# Mutating a nanobody against an ASCH/PUA domain protein

The target is an ASCH/PUA domain-containing protein from Bacilli.

Target sequence: MNQRVQFVTLLPIKERYTVTHDLKILPKYFDAVCDGWKPFEVRKNDRNYQVGDLLNLNEWTPDRGYMGGSVTRKVSYVLSNPDYVKEGFVILGLCHPEA

Starting nanobody, numbered sequentially along the chain: AVQLQASGGGFVQPGGSLRLSCAASGFTVGEYNMGWFRQAPGKEREFVSAIIPNSDVTYYADSVKGRFTISRDNSKNTVYLQMNSLRAEDTATYYCARSKTRHRRLAQVISAYDVWGQGTQVTVSS

All the structures and binding effects here come from computation rather than measurement, so they may not hold in a real experiment.

Round 1. The mutation R104D, in the nanobody's CDR3 loop, is predicted to diminish binding sharply. In the starting design, R104 forms salt bridges with D31 and D35 on a target helix, hydrogen bonds to the backbone of D31, and rests against D31 and C34. Aspartate would bring a short, negative side chain to this acidic patch, and repulsion is a likely reason the variant has no reliable modelled pose. The starting design remains the baseline.

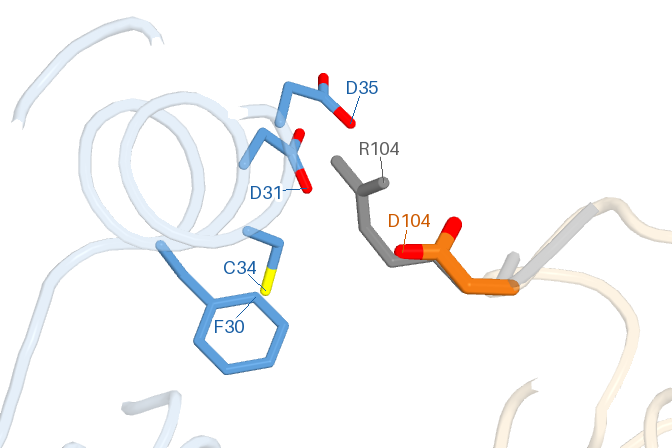
R104D overlaid on the earlier pose near target D31, C34 and D35, with the old side chain gray, the new one orange and target residues blue. These views use one predicted model apiece and draw its polar contacts as dashes; only those that persist from model to model count as bonds in the text.

Round 2. R104K, at the same position, scores below the baseline. Lysine keeps the positive charge and costs less than aspartate did, but the complex still cannot be modelled with confidence. Charge alone seems insufficient: arginine's flat guanidinium group offers more hydrogen bond donors, which may let it engage the target's D31 and D35 together. R104 stays.

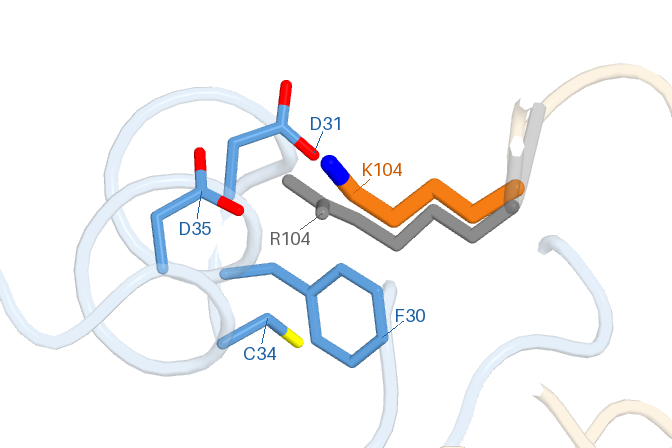
R104K beside target residues F30, D31, C34 and D35.

Round 3. With D56Y in CDR2, the nanobody is predicted to bind more tightly. The aspartate simply lay against target T72 and P97. Tyrosine keeps those contacts, extends to the target's H96 and E98, and gains a backbone-to-backbone hydrogen bond with T72, which sits in a strand. Either the broader surface or the main-chain pairing could explain the gain. Y56 enters the baseline.

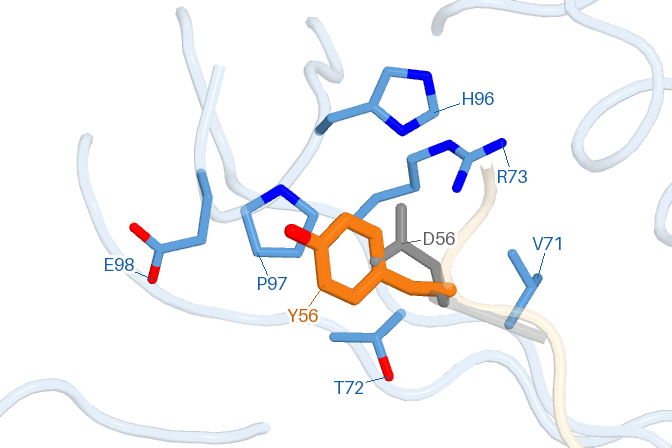
D56Y with target residues T72, H96, P97 and E98.

Round 4. Q108L, in CDR3, is predicted to weaken binding. In the current baseline the glutamine only grazes target M67, although it hydrogen bonded to that residue's backbone in the starting design. Leucine has no polar group to offer and finds no lasting contact. So light a touch explains the loss only in part, and the mutation is dropped.

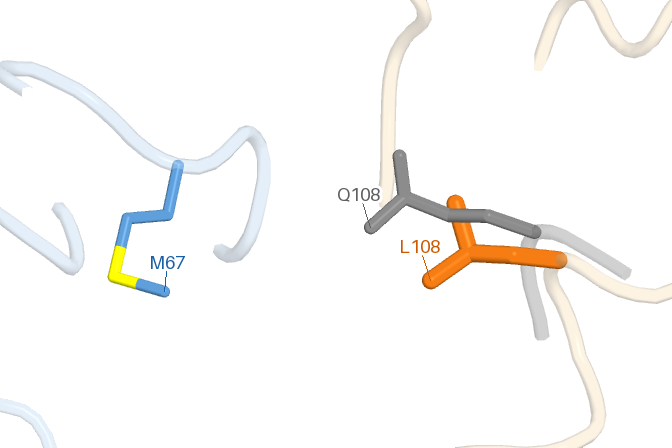
Q108L next to target residue M67.

Round 5. The CDR2 mutation Y59S is predicted to be very damaging. The nanobody's Y59 lies over target G68 and G69, where the lack of side chains leaves backbone open to a flat ring. Serine is probably too small to cover that surface, and no dependable pose emerges for the variant. The baseline keeps its tyrosine.

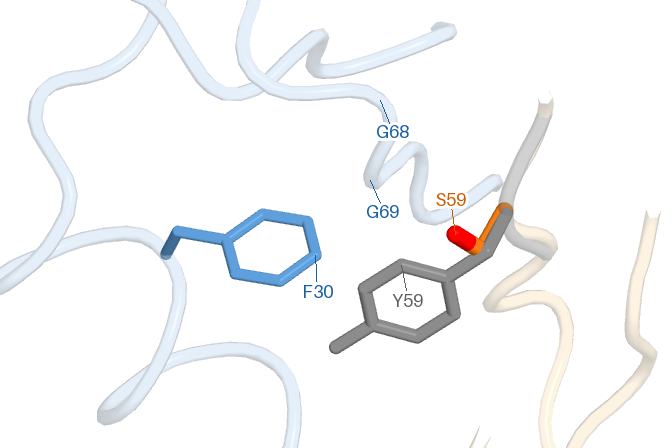
Y59S overlaid on the earlier pose, with target F30, G68 and G69.

Round 6. P53G and Y56D, together in CDR2, score about level with the baseline. Neither proline nor glycine at 53 holds a contact with the target. Aspartate at 56 trades tyrosine's packing and its backbone bond to target T72 for a salt bridge with target R73, while the nanobody's R104 slips off target C34. Given round 3, a loss might have been expected. The salt bridge or a more flexible loop may compensate, but the pair cannot tell us which. Neither mutation is kept.

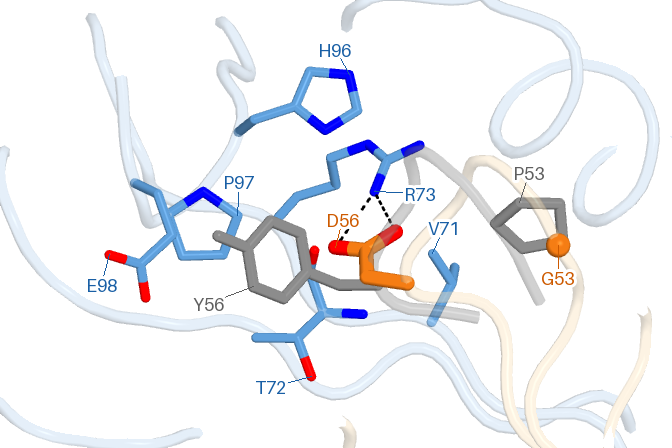
Y56D and P53G near target residues T72, R73 and P97.

Round 7. A variant carrying V57L and Y59L, both in CDR2, is predicted to bind far more weakly. In the baseline, V57 nestles against target C34 and V71, and Y59 covers target G68 and G69. Leucine might crowd the first site and fit the flat second site poorly. The variant's placement is uncertain and the mutations come together, so neither can be blamed individually. Both are discarded.

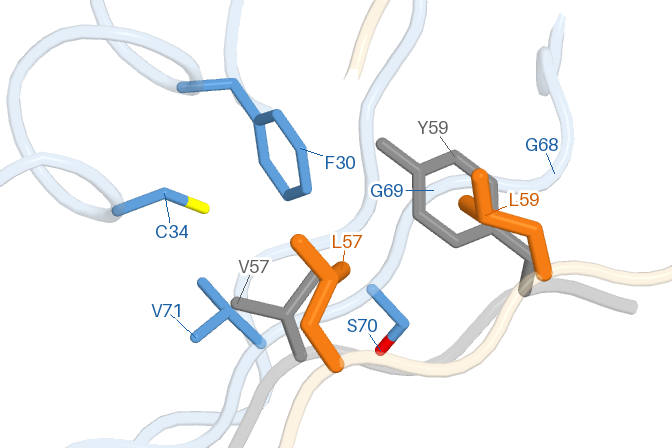
V57L and Y59L with target residues C34, G68, G69 and V71.

Round 8. S111G, in CDR3, is predicted to be tolerated, leaving binding essentially unchanged. Neither serine nor glycine makes a persistent contact with the target here, so removing the hydroxyl appears to cost nothing at the interface. With no gain either, the baseline retains S111.

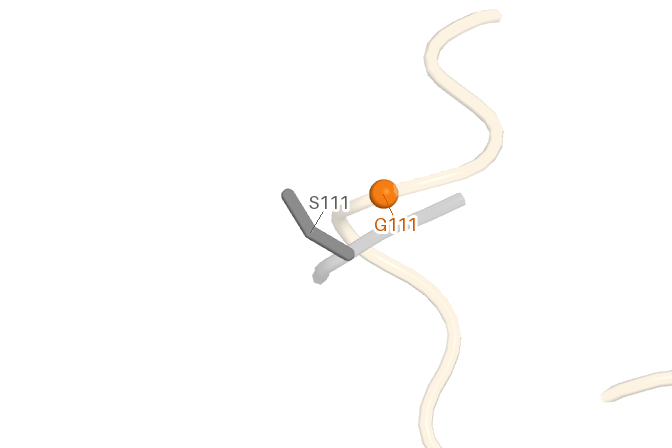
S111G, with no target residue close enough to be drawn.

Round 9. Pairing T58S in CDR2 with R104E in CDR3 gives a design that scores far below the baseline. T58 bonds to target S70 through its backbone, which serine could in principle also do. Glutamate at 104, however, reverses the charge facing target D31 and D35. Round 1 makes that the likelier cause, though T58S is not tested alone and there is no trustworthy pose to inspect. The baseline stands.

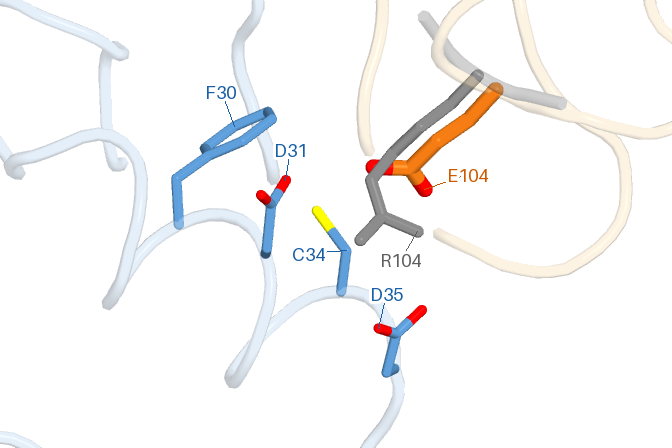
R104E overlaid on the earlier pose, near target D31, C34 and D35.

Round 10. R104W is predicted to diminish binding greatly. Tryptophan offers plenty of surface for packing, but it cannot reproduce arginine's salt bridges to target D31 and D35, and the nanobody no longer settles into a convincing position. Bulk appears to be no substitute for a long, positively charged side chain at this helix, so arginine is retained.

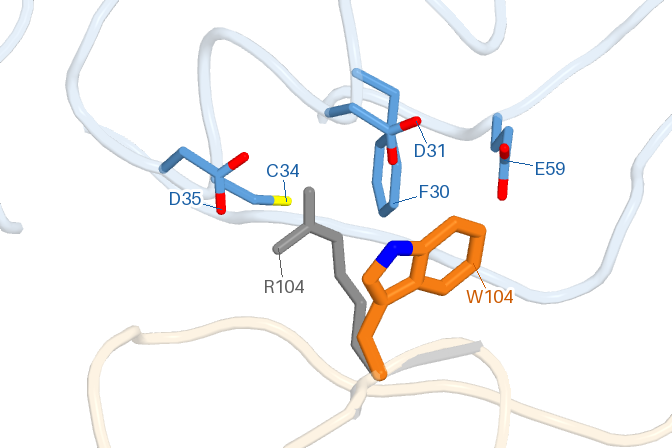
R104W overlaid on the earlier pose, with target D31, C34, D35 and E59.

Round 11. Back in CDR2, the Y56V variant is predicted to bind more weakly. Valine still touches target T72 and P97, but it loses the contacts with H96 and E98 and the backbone hydrogen bond to T72. What is left resembles the contacts of the starting aspartate. Lost surface or lost main-chain pairing could be responsible, and Y56 stays in the baseline.

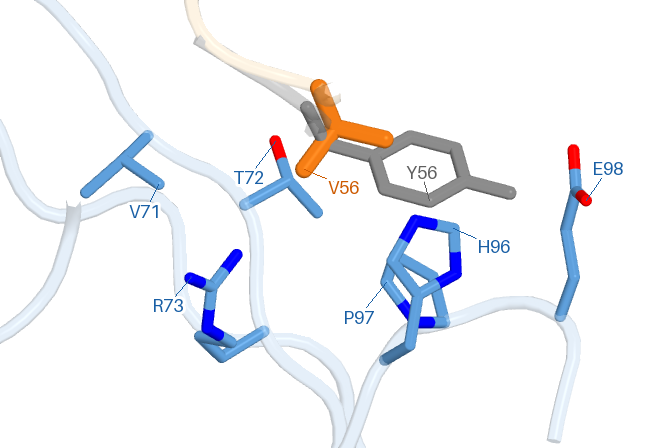
Y56V among target residues T72, H96, P97 and E98.

Round 12. Y56S is predicted to boost binding. Serine gives up most of tyrosine's packing, keeping that with target P97, but it preserves the backbone bond to target T72 and adds a hydrogen bond to target R73. Set beside valine, this suggests that pairing with the target strand matters more here than a large side chain does. The baseline now carries S56.

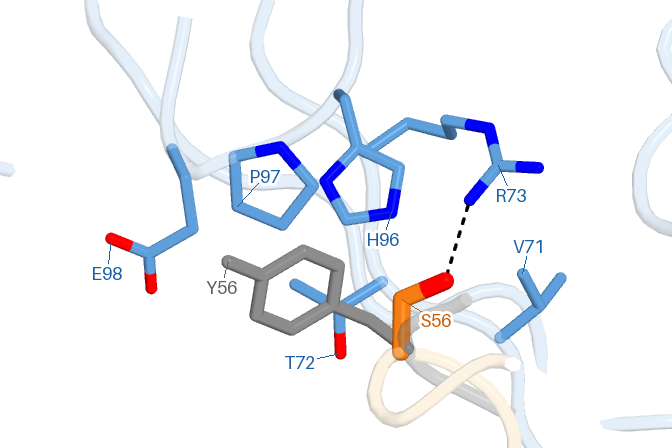
Y56S with target residues T72, R73 and P97.

Round 13. S56N scores below the new baseline. Asparagine retains the backbone bond to target T72 and the contact with P97, but hydrogen bonds to target E98 in place of R73. Main-chain pairing is evidently not the whole story. The new partner may be less useful, or the smaller serine may fit more easily beside the strand. S56 is kept.

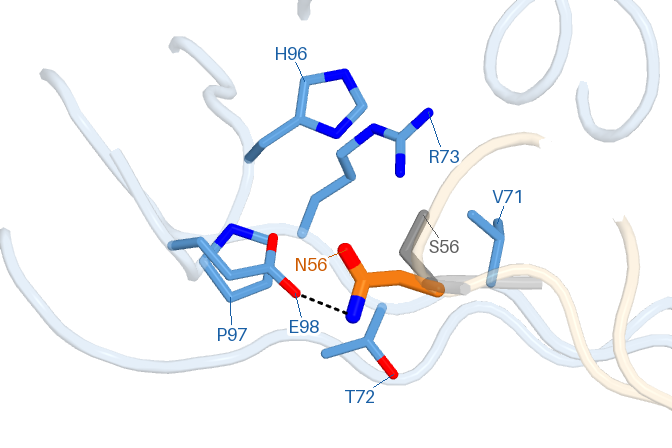
S56N near target residues T72, R73, P97 and E98.

Round 14. T58Y, further along CDR2, is predicted to be advantageous. Threonine and tyrosine make the same backbone-to-backbone hydrogen bond with target S70, and the nanobody's S56 actually loses its bond to target R73, so the contacts do not explain the gain. Tyrosine might help hold this stretch in a shape suited to strand pairing, but that is conjecture. Y58 joins the baseline.

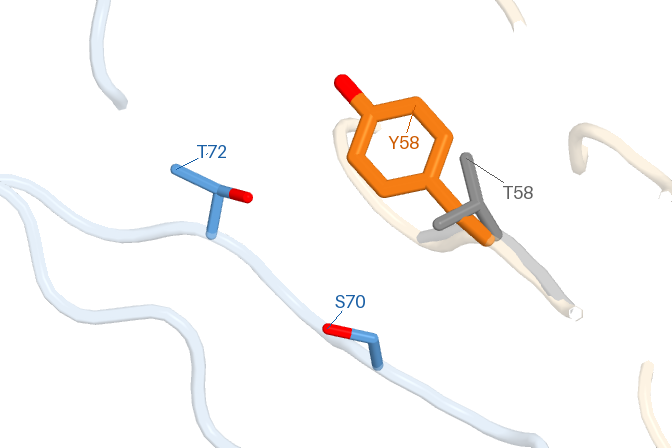
T58Y beside target residues S70 and T72.

Round 15. With R105G in CDR3, predicted binding becomes much weaker. R105 forms salt bridges with target D31 and E59, connecting the nanobody to both the helix and a strand. Glycine removes the side chain entirely and may also loosen the loop that presents the neighbouring R104. The resulting pose is too uncertain to interpret, and R105 stays.

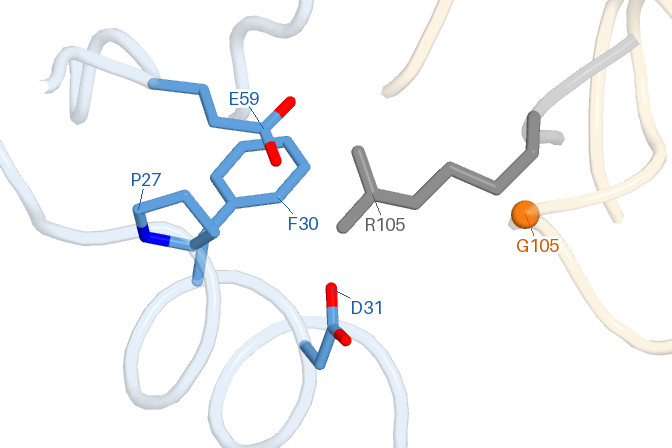
R105G with target residues P27, F30, D31 and E59.

Round 16. S56A in CDR2 and Q108M in CDR3 together score above the baseline. Alanine keeps the backbone bond to target T72 and the contact with P97, though it no longer packs against T72 as serine does in the baseline. Q108, whose hydrogen bond to the backbone of target M67 has returned by this stage, gives way to a methionine that just brushes M67 and G68. The nanobody's S55 also gains a backbone hydrogen bond with target R73. A better seating of CDR2 along the strand is plausible, but the credit cannot be divided. Both mutations are carried forward.

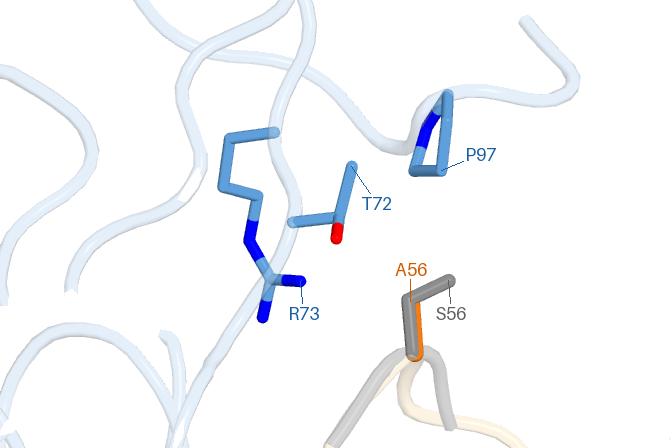
S56A next to target residues T72, R73 and P97.

Round 17. A56D and Y58T, which restore the starting CDR2 residues, are predicted to be highly damaging. Aspartate forms a salt bridge with target R73 but loses the backbone bond to target T72 and the packing against P97. Threonine still pairs with target S70, while the bond from nanobody S55 to R73 disappears. The salt bridge apparently cannot make up for what the two mutations remove, and both are rejected.

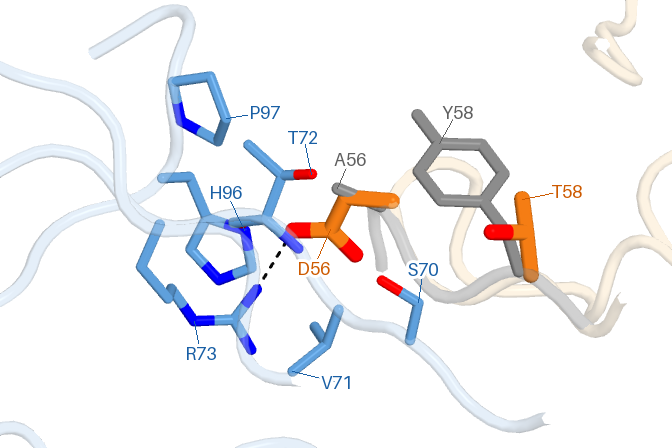
A56D and Y58T with target residues S70, T72, R73 and P97.

Round 18. Y58T on its own scores far below the baseline. The backbone bond to target S70 survives, yet nanobody S55 again loses its bond to target R73. This mutation is therefore enough for a large drop without A56D. Its own contact is unchanged, which points to an indirect effect, perhaps on how the rest of CDR2 meets the strand. The baseline keeps Y58.

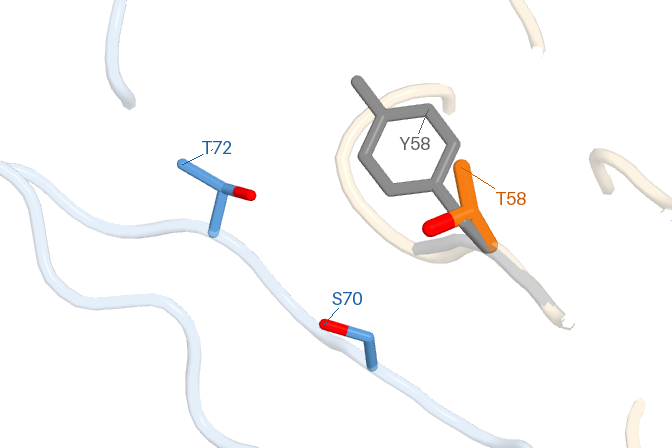
Y58T beside target residues S70 and T72.

Round 19. Combining Y58T with the CDR3 mutation H103D is predicted to diminish binding severely. Position 58 still pairs with target S70, and neither histidine nor aspartate at 103 engages the target consistently. Elsewhere in the nanobody, S55 loses its bond to target R73, R104 stops packing against target D31, and R105 loses its salt bridge to D31. A negative charge next to the arginines may draw them away from the acidic patch, but Y58T alone already causes a large loss, so the cost of H103D is unclear. Neither is adopted.

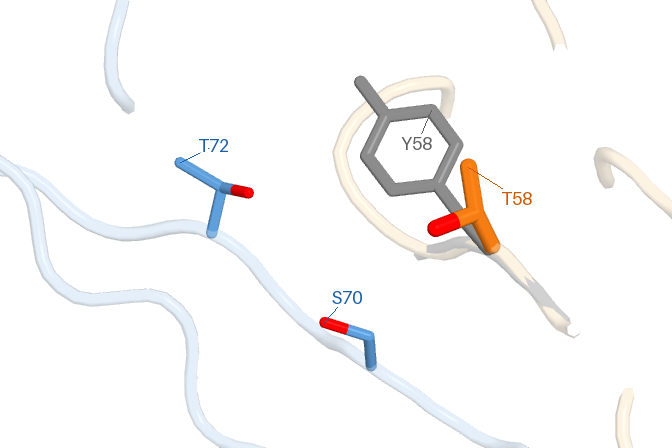
Y58T in the double mutant, with target residues S70 and T72.

The best design is the one from round 16. It differs from the start by D56A, T58Y and Q108M, is predicted to bind far more tightly, and has a confidently modelled interface.

Final nanobody: AVQLQASGGGFVQPGGSLRLSCAASGFTVGEYNMGWFRQAPGKEREFVSAIIPNSAVYYYADSVKGRFTISRDNSKNTVYLQMNSLRAEDTATYYCARSKTRHRRLAMVISAYDVWGQGTQVTVSS

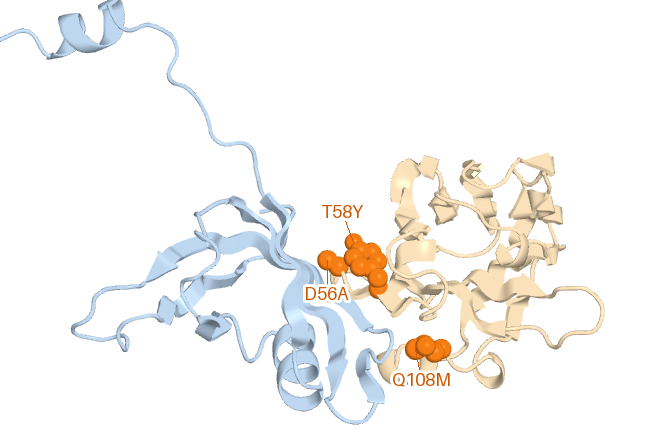
The whole final complex, with the target pale blue, the nanobody pale orange and the side chains that differ from the start as orange spheres.

Against this target, the predictions favor a binder that meets the acidic helix with arginines. Nanobody R104 engages target D31, C34 and D35, while R105 links target D31 and E59. Acidic residues or tryptophan at 104 and glycine at 105 come with large predicted losses, and even lysine falls short at 104. An acidic neighbour at 103 also deserves caution, although it is never tested alone.

The predictions also favor backbone pairing along the target's G68 to R73 stretch. Nanobody Y60 pairs with target G68, Y58 with S70 and A56 with T72, supported by hydrogen bonds from nanobody S55 to target R73 and from framework K65 to target N58. Position 56 does best with a small, neutral residue: serine, or alanine when accompanied by M108. Aspartate, valine and asparagine are less attractive there. Position 58 prefers tyrosine to threonine, even though its modelled contact runs through the backbone.

For packing, the favored choices are the ring of nanobody Y59 over target G68 and G69, and the compact V57 against target C34 and V71. Serine at 59, leucines at 57 and 59 together, and leucine at 108 are all predicted to weaken binding and are best avoided. Position 111, which stays clear of the target, appears to accept glycine without gain or loss.